The target is a PTS EIIB type-1 domain-containing protein from Coriobacteriia.

Target sequence: MASIFERITEAFKSDDSEVVKEAVKAAATAGNILQAVGGKENVESVANCATRLRLTLKDTSKVDYAGCMAAGAIGIVKPEDEANGVHVVLGSDKVQNVTDAFKELL

Starting nanobody, numbered sequentially along the chain: QVQLQESGGGLVQAGGSLRLSCVASGRSSVRLALVWFRQAPGKERKFVAAIVNDFTIYAESVKGRFTISRDNAKNTVHLQMNSLKPEDTAVYYCHSYDSRLDESYWGKGTQVTVSS

Structure prediction before any mutation:
């Protein structure tokens, strides 16, 4: 799977500034969330559903909720059936691009 | 909420150097992704260089001649442009994205003119 940085490089070859801008948006959002959840050393797993970035963290006490909201999160969910699970609600229009970027930053 | 201001443009002879700066102000940190674009007269804006977190990416036409860097403490991104060519003549714009507001911001641009 191409990294977000590879997509930016390929967009230059096609002169497609809109693709570059979209890739940068996803990377910025993912990077801000990654910082807010304690950095890559705190992340055990990453997945998504239709609206949520679904994380398993080593230490959920490191989550900066205000930082997640400042990064563009709509909400934060701690599912009862996942002991170290933290879900960042992003909505259907952002979630896949942000998840992909998040994986590339780990 | 992010305001961007470019500086450092000017007239320079081919082979010369310029250092552009983009200062971000407002409520957001410059840890946002920042991208330099340029627009020559009558052309579309084209990608020049980007800094995303700690990664840098360059257009092939500037690779090896331009260097992007970030000073997080000063909310500033620099573009060091060396070995300038007449084809580098353009208005250079910085661009960033605020993920909280889902908004993109552009500076007003700084003119770079490279004479032969």
């Amino acid at each position: 799977m191409a990294s977000i940085f590879e997509r930016i490089t390929e967009a230059f070859k096609s002169d497609d500034s809109e693709v570059v801008k979209e890739a940068v948006k996803a990377a910025a959002t993912a990077g801000n969330i990654l910082q807010a959840v304690g950095g890559k050393e705190n992340v055990e797993s990453v997945a998504n559903c239709a609206t949520r970035l679904r994380l398993t963290l080593k230490d959920t006490s490191k989550v900066d909720y205000a930082g997640c909201m400042a990064a563009g999160a709509i909400g934060i969910v701690k599912p009862e059936d996942e002991a170290n699970g933290v879900h960042v609600v992003l909505g259907s229009d952002k979630v896949q691009n942000v998840t992909d970027a998040f994986k590339e930053l780990l | 909420q992010v305001q961007l201001q470019e500086s450092g443009g000017g007239l320079v002879q081919a082979g010369g150097s310029l250092r552009l700066s983009c200062v971000a102000s407002g409520r957001s940190s410059v840890r946002l992704a920042l991208v330099w674009f340029r627009q020559a007269p009558g052309k579309e804006r084209k990608f020049v260089a980007a800094i995303v977190n700690d990664f840098t990416i360059y257009a092939e036409s500037v690779k090896g001649r331009f260097t992007i860097s970030r000073d997080n403490a000063k909310n500033t991104v620099h573009l060091q442009m060396n070995s300038l060519k007449p084809e580098d003549t353009a208005v250079y714009y910085c661009h960033s994205y605020d993920s909280r507001l889902d908004e993109s911001y552009w500076g007003k641009g700084t003119q770079v003119t490279v004479s032969s």

All structures and binding effects described here come from computation, and none has been measured in a laboratory.

Step 1. What does Y97T, in the binder's CDR3, do to the starting design?

Result: The variant is a much poorer predicted binder. Tyr97 lies against the target's Lys25, whereas with threonine the nanobody cannot be placed reliably on the target. An aromatic ring offers a broad surface to the hydrocarbon stem of a lysine, and threonine is probably too short to replace it. The starting design remains the parent, the best design so far.

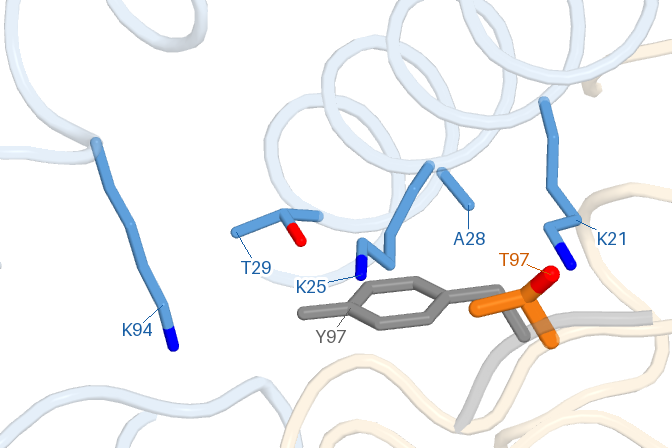
Y97T near the target's Lys21, Lys25, Ala28 and Thr29, with the old side chain gray, the new one orange and target residues blue. Each close-up shows one of several predicted models, with close polar atoms joined by dashes; the text counts only contacts that most of the models share.

Step 2. How does the design respond to F55L in CDR2 together with S99T in CDR3?

Result: Predicted affinity is much higher. Ser99 touches the target's Thr29 and Ala71 and hydrogen-bonds to its Asn32 and the backbone of Ala71. Thr99 keeps the Asn32 bond and both packing contacts, adds Ala28, and makes its backbone bond with Ala70. Threonine plausibly suits this spot because it keeps the hydroxyl while adding a methyl group.

Phe55 rests on the target's Phe5, while Leu55 only grazes Leu105. Elsewhere, the binder's Ala50 and Ile57 take over from Ala59 against the target's Phe12, Ile57 leaves Ile8, and Phe37 reaches Val20. The gain cannot be assigned to either mutation alone, and both enter the new parent.

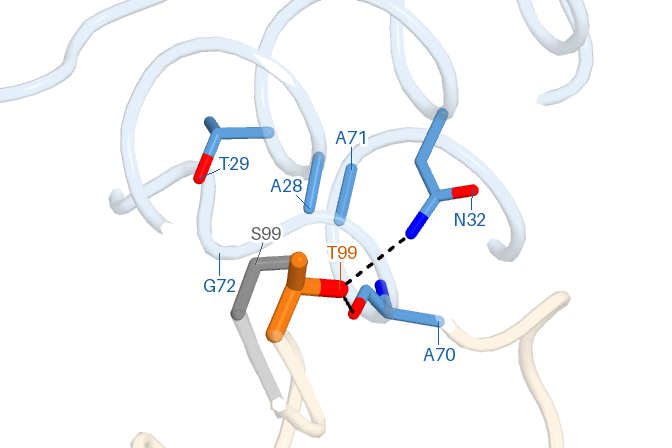
S99T with the target's Ala28, Thr29, Asn32, Ala70 and Ala71.

Step 3. What follows from pairing L55F in CDR2 with S104Y in CDR3?

Result: The predicted effect is strongly negative. Phe55 contacts the target's Phe5 and Leu105. Ser104 only brushes the target's Lys25, whereas Tyr104 leans on Lys21 and hydrogen-bonds to its backbone. The binder's Asp102 also gains a salt bridge with Lys25, though its Ala50 loses touch with Phe12. These mostly added contacts do not explain the decline, and neither mutation is kept.

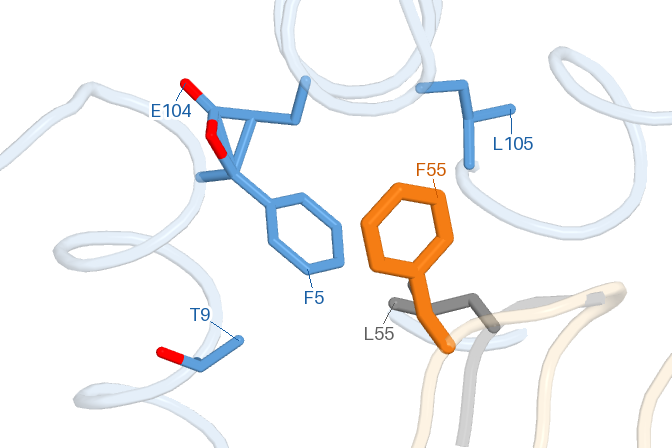
L55F with the target's Phe5, Thr9, Glu104 and Leu105.

Step 4. What happens with N53F in CDR2?

Result: This is a far poorer predicted binder than the parent. Asn53 sits against the target's Gly31, but Phe53 makes only glancing contact with Gly31 and Gln35. The binder's Leu55 picks up the target's Phe5. Glycine leaves the helix backbone exposed, which probably suits a compact polar side chain better than a bulky ring. Asn53 stays.

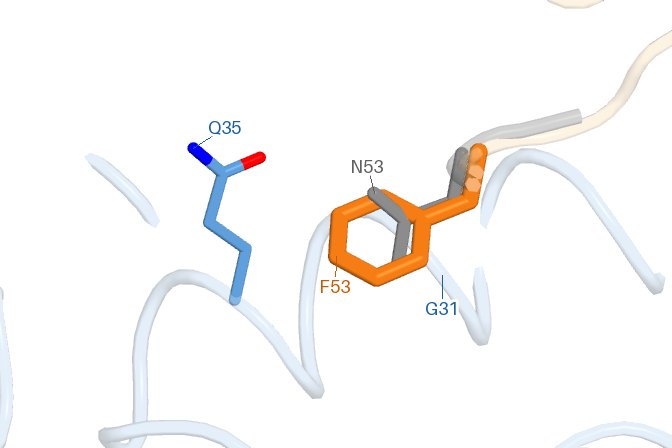
N53F beside the target's Gly31 and Gln35.

Step 5. How does R100E in CDR3 fare?

Result: Predicted affinity is much lower. Arg100 rests against the target's Ala70, and their backbones share a hydrogen bond. With glutamate, no dependable binding arrangement emerges. Since glutamate has the same backbone, the charge reversal may be responsible, although the contacts reveal no specific repulsion. The parent keeps Arg100.

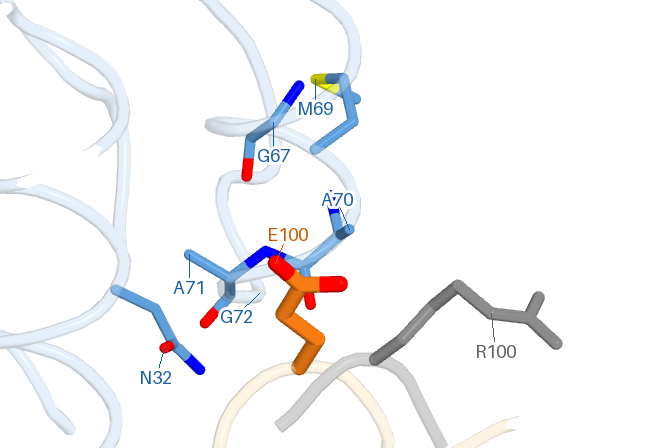
R100E overlaid on the parent's pose, near the target's Met69, Ala70, Ala71 and Gly72.

Step 6. What comes of V30N and L32N, both in CDR1?

Result: The pair gives a better predicted binder. Val30 touches the target's Ala70, a contact that Asn30 gives up, and binder position 32 has no consistent partner as either leucine or asparagine. The contacts therefore do not account for the gain. Polar side chains may simply suit an exposed loop better than hydrophobic ones. Both mutations are carried forward.

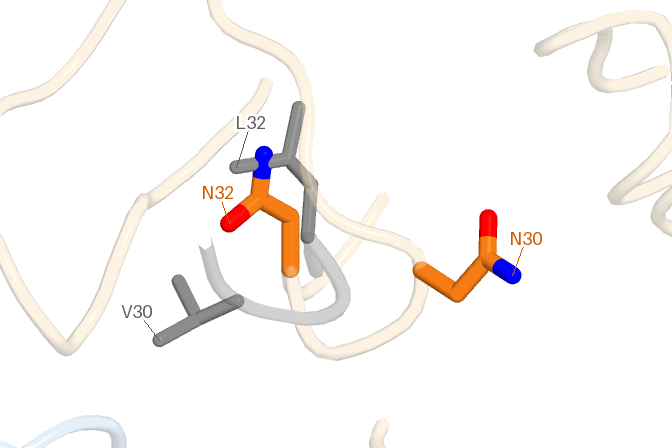
V30N and L32N, with the old binder overlaid on the new pose and no target residue close enough to draw.

Step 7. What is the effect of A33T in CDR1?

Result: The predicted effect is positive. Ala33 hardly reaches the target's Val24 and Ala28, while Thr33 settles against Ala28. The small branched side chain seems to fill a gap above the helix face. The binder's Asp102 also forms a salt bridge with the target's Lys25, although the same bridge appears in step 3, so it does not guarantee a gain. This variant becomes the parent.

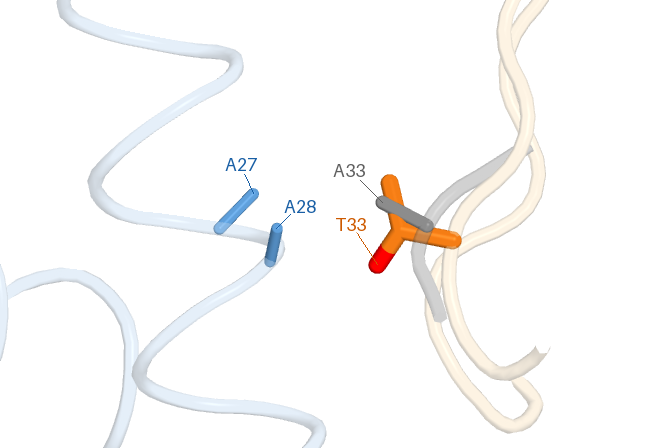
A33T beside the target's Ala27 and Ala28, with the old binder overlaid on the new pose.

Step 8. How do N53K in CDR2 and Y97S in CDR3 perform together?

Result: Predicted affinity is far lower. In the parent, Asn53 touches the target's Gly31 and hydrogen-bonds to its backbone, while Tyr97 covers Lys25. The variant has no trustworthy placement on the target. Serine lacks the ring, and lysine is a long, charged substitute for a short amide, so either could be responsible. Both are discarded.

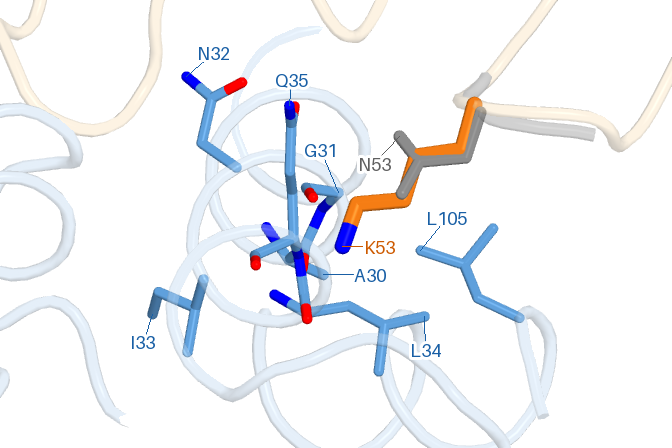
N53K overlaid on the parent's pose, near the target's Gly31, Asn32, Leu34 and Gln35.

Step 9. What about A50N in CDR2 combined with Y97T in CDR3?

Result: The combination is a much poorer predicted binder. The parent's Ala50 meets the target's Phe12 and its Tyr97 meets Lys25, but the variant's position on the target is uncertain. A polar amide may be unwelcome beside Phe12. However, Y97T alone has a similar effect in step 1, so little can be concluded about Asn50. The parent is unchanged.

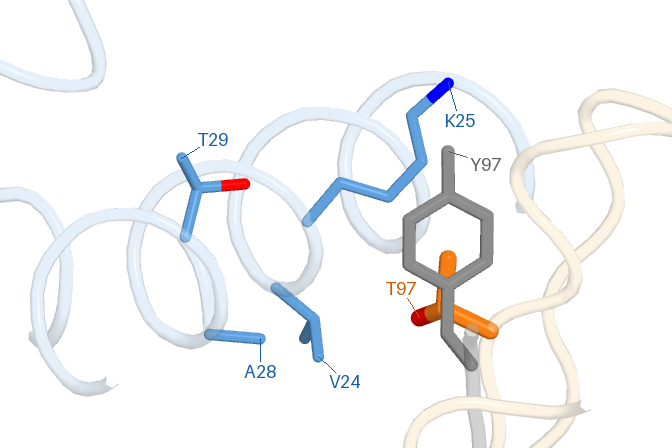
Y97T with the target's Val24, Lys25, Ala28 and Thr29.

Step 10. What does R100Y do in CDR3?

Result: The predicted effect is roughly neutral. Like arginine, Tyr100 lies against the target's Ala70 and makes the backbone-to-backbone hydrogen bond. A positive charge therefore appears unnecessary here, which suggests that the trouble in step 5 comes from introducing glutamate more than from losing arginine. With no clear gain, Arg100 is retained.

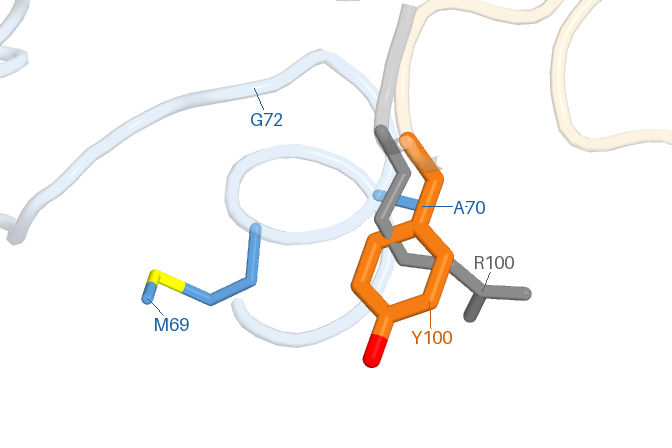
R100Y with the target's Met69, Ala70 and Gly72.

Step 11. What happens when CDR2 receives both L55N and I57V?

Result: The predicted effect is negative, and large. Asn55 still touches the target's Leu105, as leucine does, but offers it a polar surface. Ile57 lies on the target's Thr9 and Phe12, whereas the shorter Val57 meets Phe5.

The whole nanobody shifts. Its Phe37 moves from the target's Val20 to Ile8 and Phe12, and its Arg45 also reaches Phe12. Meanwhile, its Val35 leaves Phe12 and its Asn32 loses a hydrogen bond that the parent makes to Gln35. Reduced hydrophobic bulk in CDR2 may unseat the binder, though the two mutations cannot be judged separately. Neither is adopted.

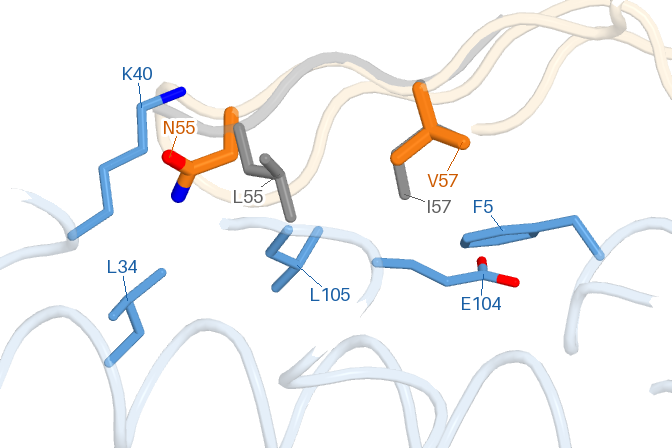
L55N and I57V near the target's Phe5, Leu34 and Leu105, with the old binder overlaid on the new pose.

Step 12. How does the binder respond to N32T in CDR1?

Result: Predicted affinity is about the same. The binder's Asn32 hydrogen-bonds to the target's Asn32 and Gln35. Thr32 bonds instead to the side chain and backbone of the target's Asn32, and nestles against that residue, Gly31 and Gln35. The binder's Leu55 also reaches Thr9. Either small polar residue seems able to serve this polar patch, and the parent keeps asparagine.

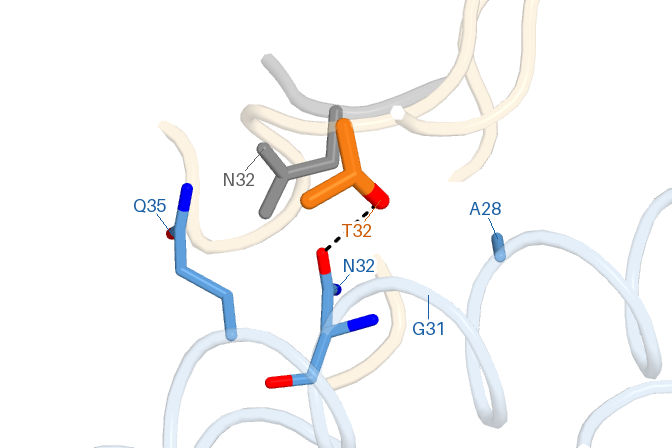
N32T with the target's Ala28, Gly31, Asn32 and Gln35.

Step 13. What is the outcome of Y58F in CDR2 with Y97R in CDR3?

Result: This variant is a far poorer predicted binder. In the parent, Tyr58 just skims the target's Lys13 and Tyr97 rests on Lys25. After the mutations, no convincing complex is predicted. Arginine is the likelier cause, since it would replace the ring with a positive charge next to a lysine, but it is not tested alone. Both tyrosines stay.

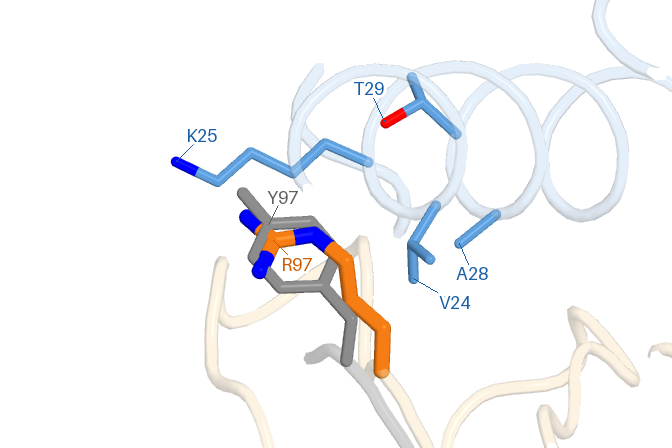
Y97R overlaid on the parent's pose, near the target's Val24, Lys25, Ala28 and Thr29.

Step 14. What does R100M bring to CDR3?

Result: Predicted affinity is essentially unchanged. Met100 preserves both the packing and the backbone hydrogen bond with the target's Ala70. Neighboring Thr99 loses a bond to the backbone of the target's Ala71, at no evident cost. As with tyrosine, a large uncharged side chain seems acceptable while the backbone pairing holds. The parent stands.

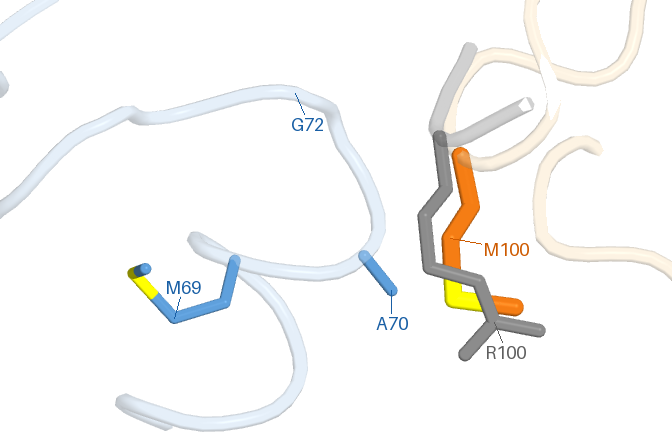
R100M with the target's Met69, Ala70 and Gly72.

Step 15. How does Y58P in CDR2 compare with the parent?

Result: It is a comparable predicted binder. Tyrosine and proline both make only marginal contact with the target's Lys13. The binder's Val35 loses its contact with Phe12, and its Thr99 loses the bond to the Ala71 backbone. Tolerance of so drastic a swap suggests that the ring at position 58 contributes little, which supports the reading of step 13. The mutation is not carried forward.

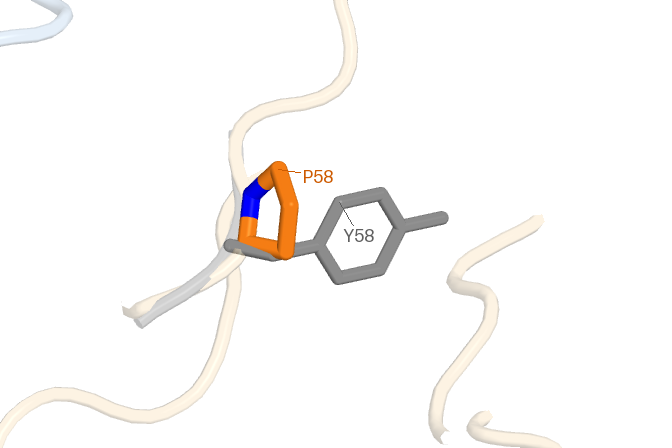
Y58P, with no target residue close enough to draw.

Step 16. What do L55F in CDR2 and Y97S in CDR3 do together?

Result: The predicted effect is strongly negative. The parent's Leu55 lies against the target's Leu105 and its Tyr97 against Lys25, while the variant cannot be positioned with confidence. Phe55 is compatible with a defined complex in the starting design and in step 3, whereas no variant lacking Tyr97 yields one. Loss of the tyrosine is therefore the likelier explanation. Neither mutation is kept.

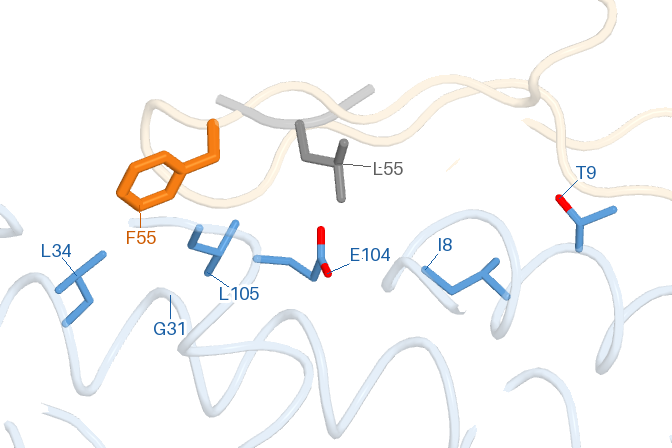
L55F with the target's Ile8, Thr9, Leu34 and Leu105.

The best design overall is the parent from step 7, carrying V30N, L32N, A33T, F55L and S99T. It is a far better predicted binder than the starting nanobody, and its interface is modelled with confidence.

Final sequence: QVQLQESGGGLVQAGGSLRLSCVASGRSSNRNTLVWFRQAPGKERKFVAAIVNDLTIYAESVKGRFTISRDNAKNTVHLQMNSLKPEDTAVYYCHSYDTRLDESYWGKGTQVTVSS

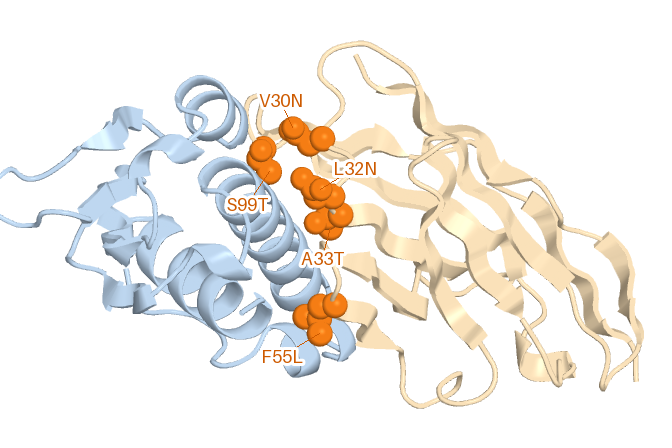
The whole final complex, with the target pale blue, the binder pale orange and the side chains that differ from the start as orange spheres.

For this largely helical site, the predictions favor a binder that combines hydrophobic cover with small polar side chains. In CDR3, they favor tyrosine at 97 against the target's Lys25, which also pairs with the binder's Asp102. Threonine at 99 supplies both packing and hydrogen bonds among the target's Ala28, Thr29, Asn32, Ala70 and Ala71. Position 100 holds the target's Ala70 through its backbone and accepts arginine, tyrosine or methionine.

Along the target's helix from Ala28 to Gln35, the favored binder residues are compact and polar: threonine at 33, asparagine or threonine at 32, and asparagine at 53. Asn30 belongs to this group too, although its benefit is seen only as part of a pair.

The hydrophobic cover comes from the binder's Val35, Phe47, Ala50 and Ile57 around the target's Phe12, Phe37 on Val20, and Val52 and Leu55 on Leu105. Most of these positions are not varied alone, so their individual importance is uncertain.

The predictions argue against replacing the binder's Tyr97 with a small or positively charged residue, placing glutamate at 100 or phenylalanine at 53, and trading Leu55 and Ile57 together for less hydrophobic residues. They also warn against judging a mutation by added contacts alone, since these can accompany equal or lower predicted affinity.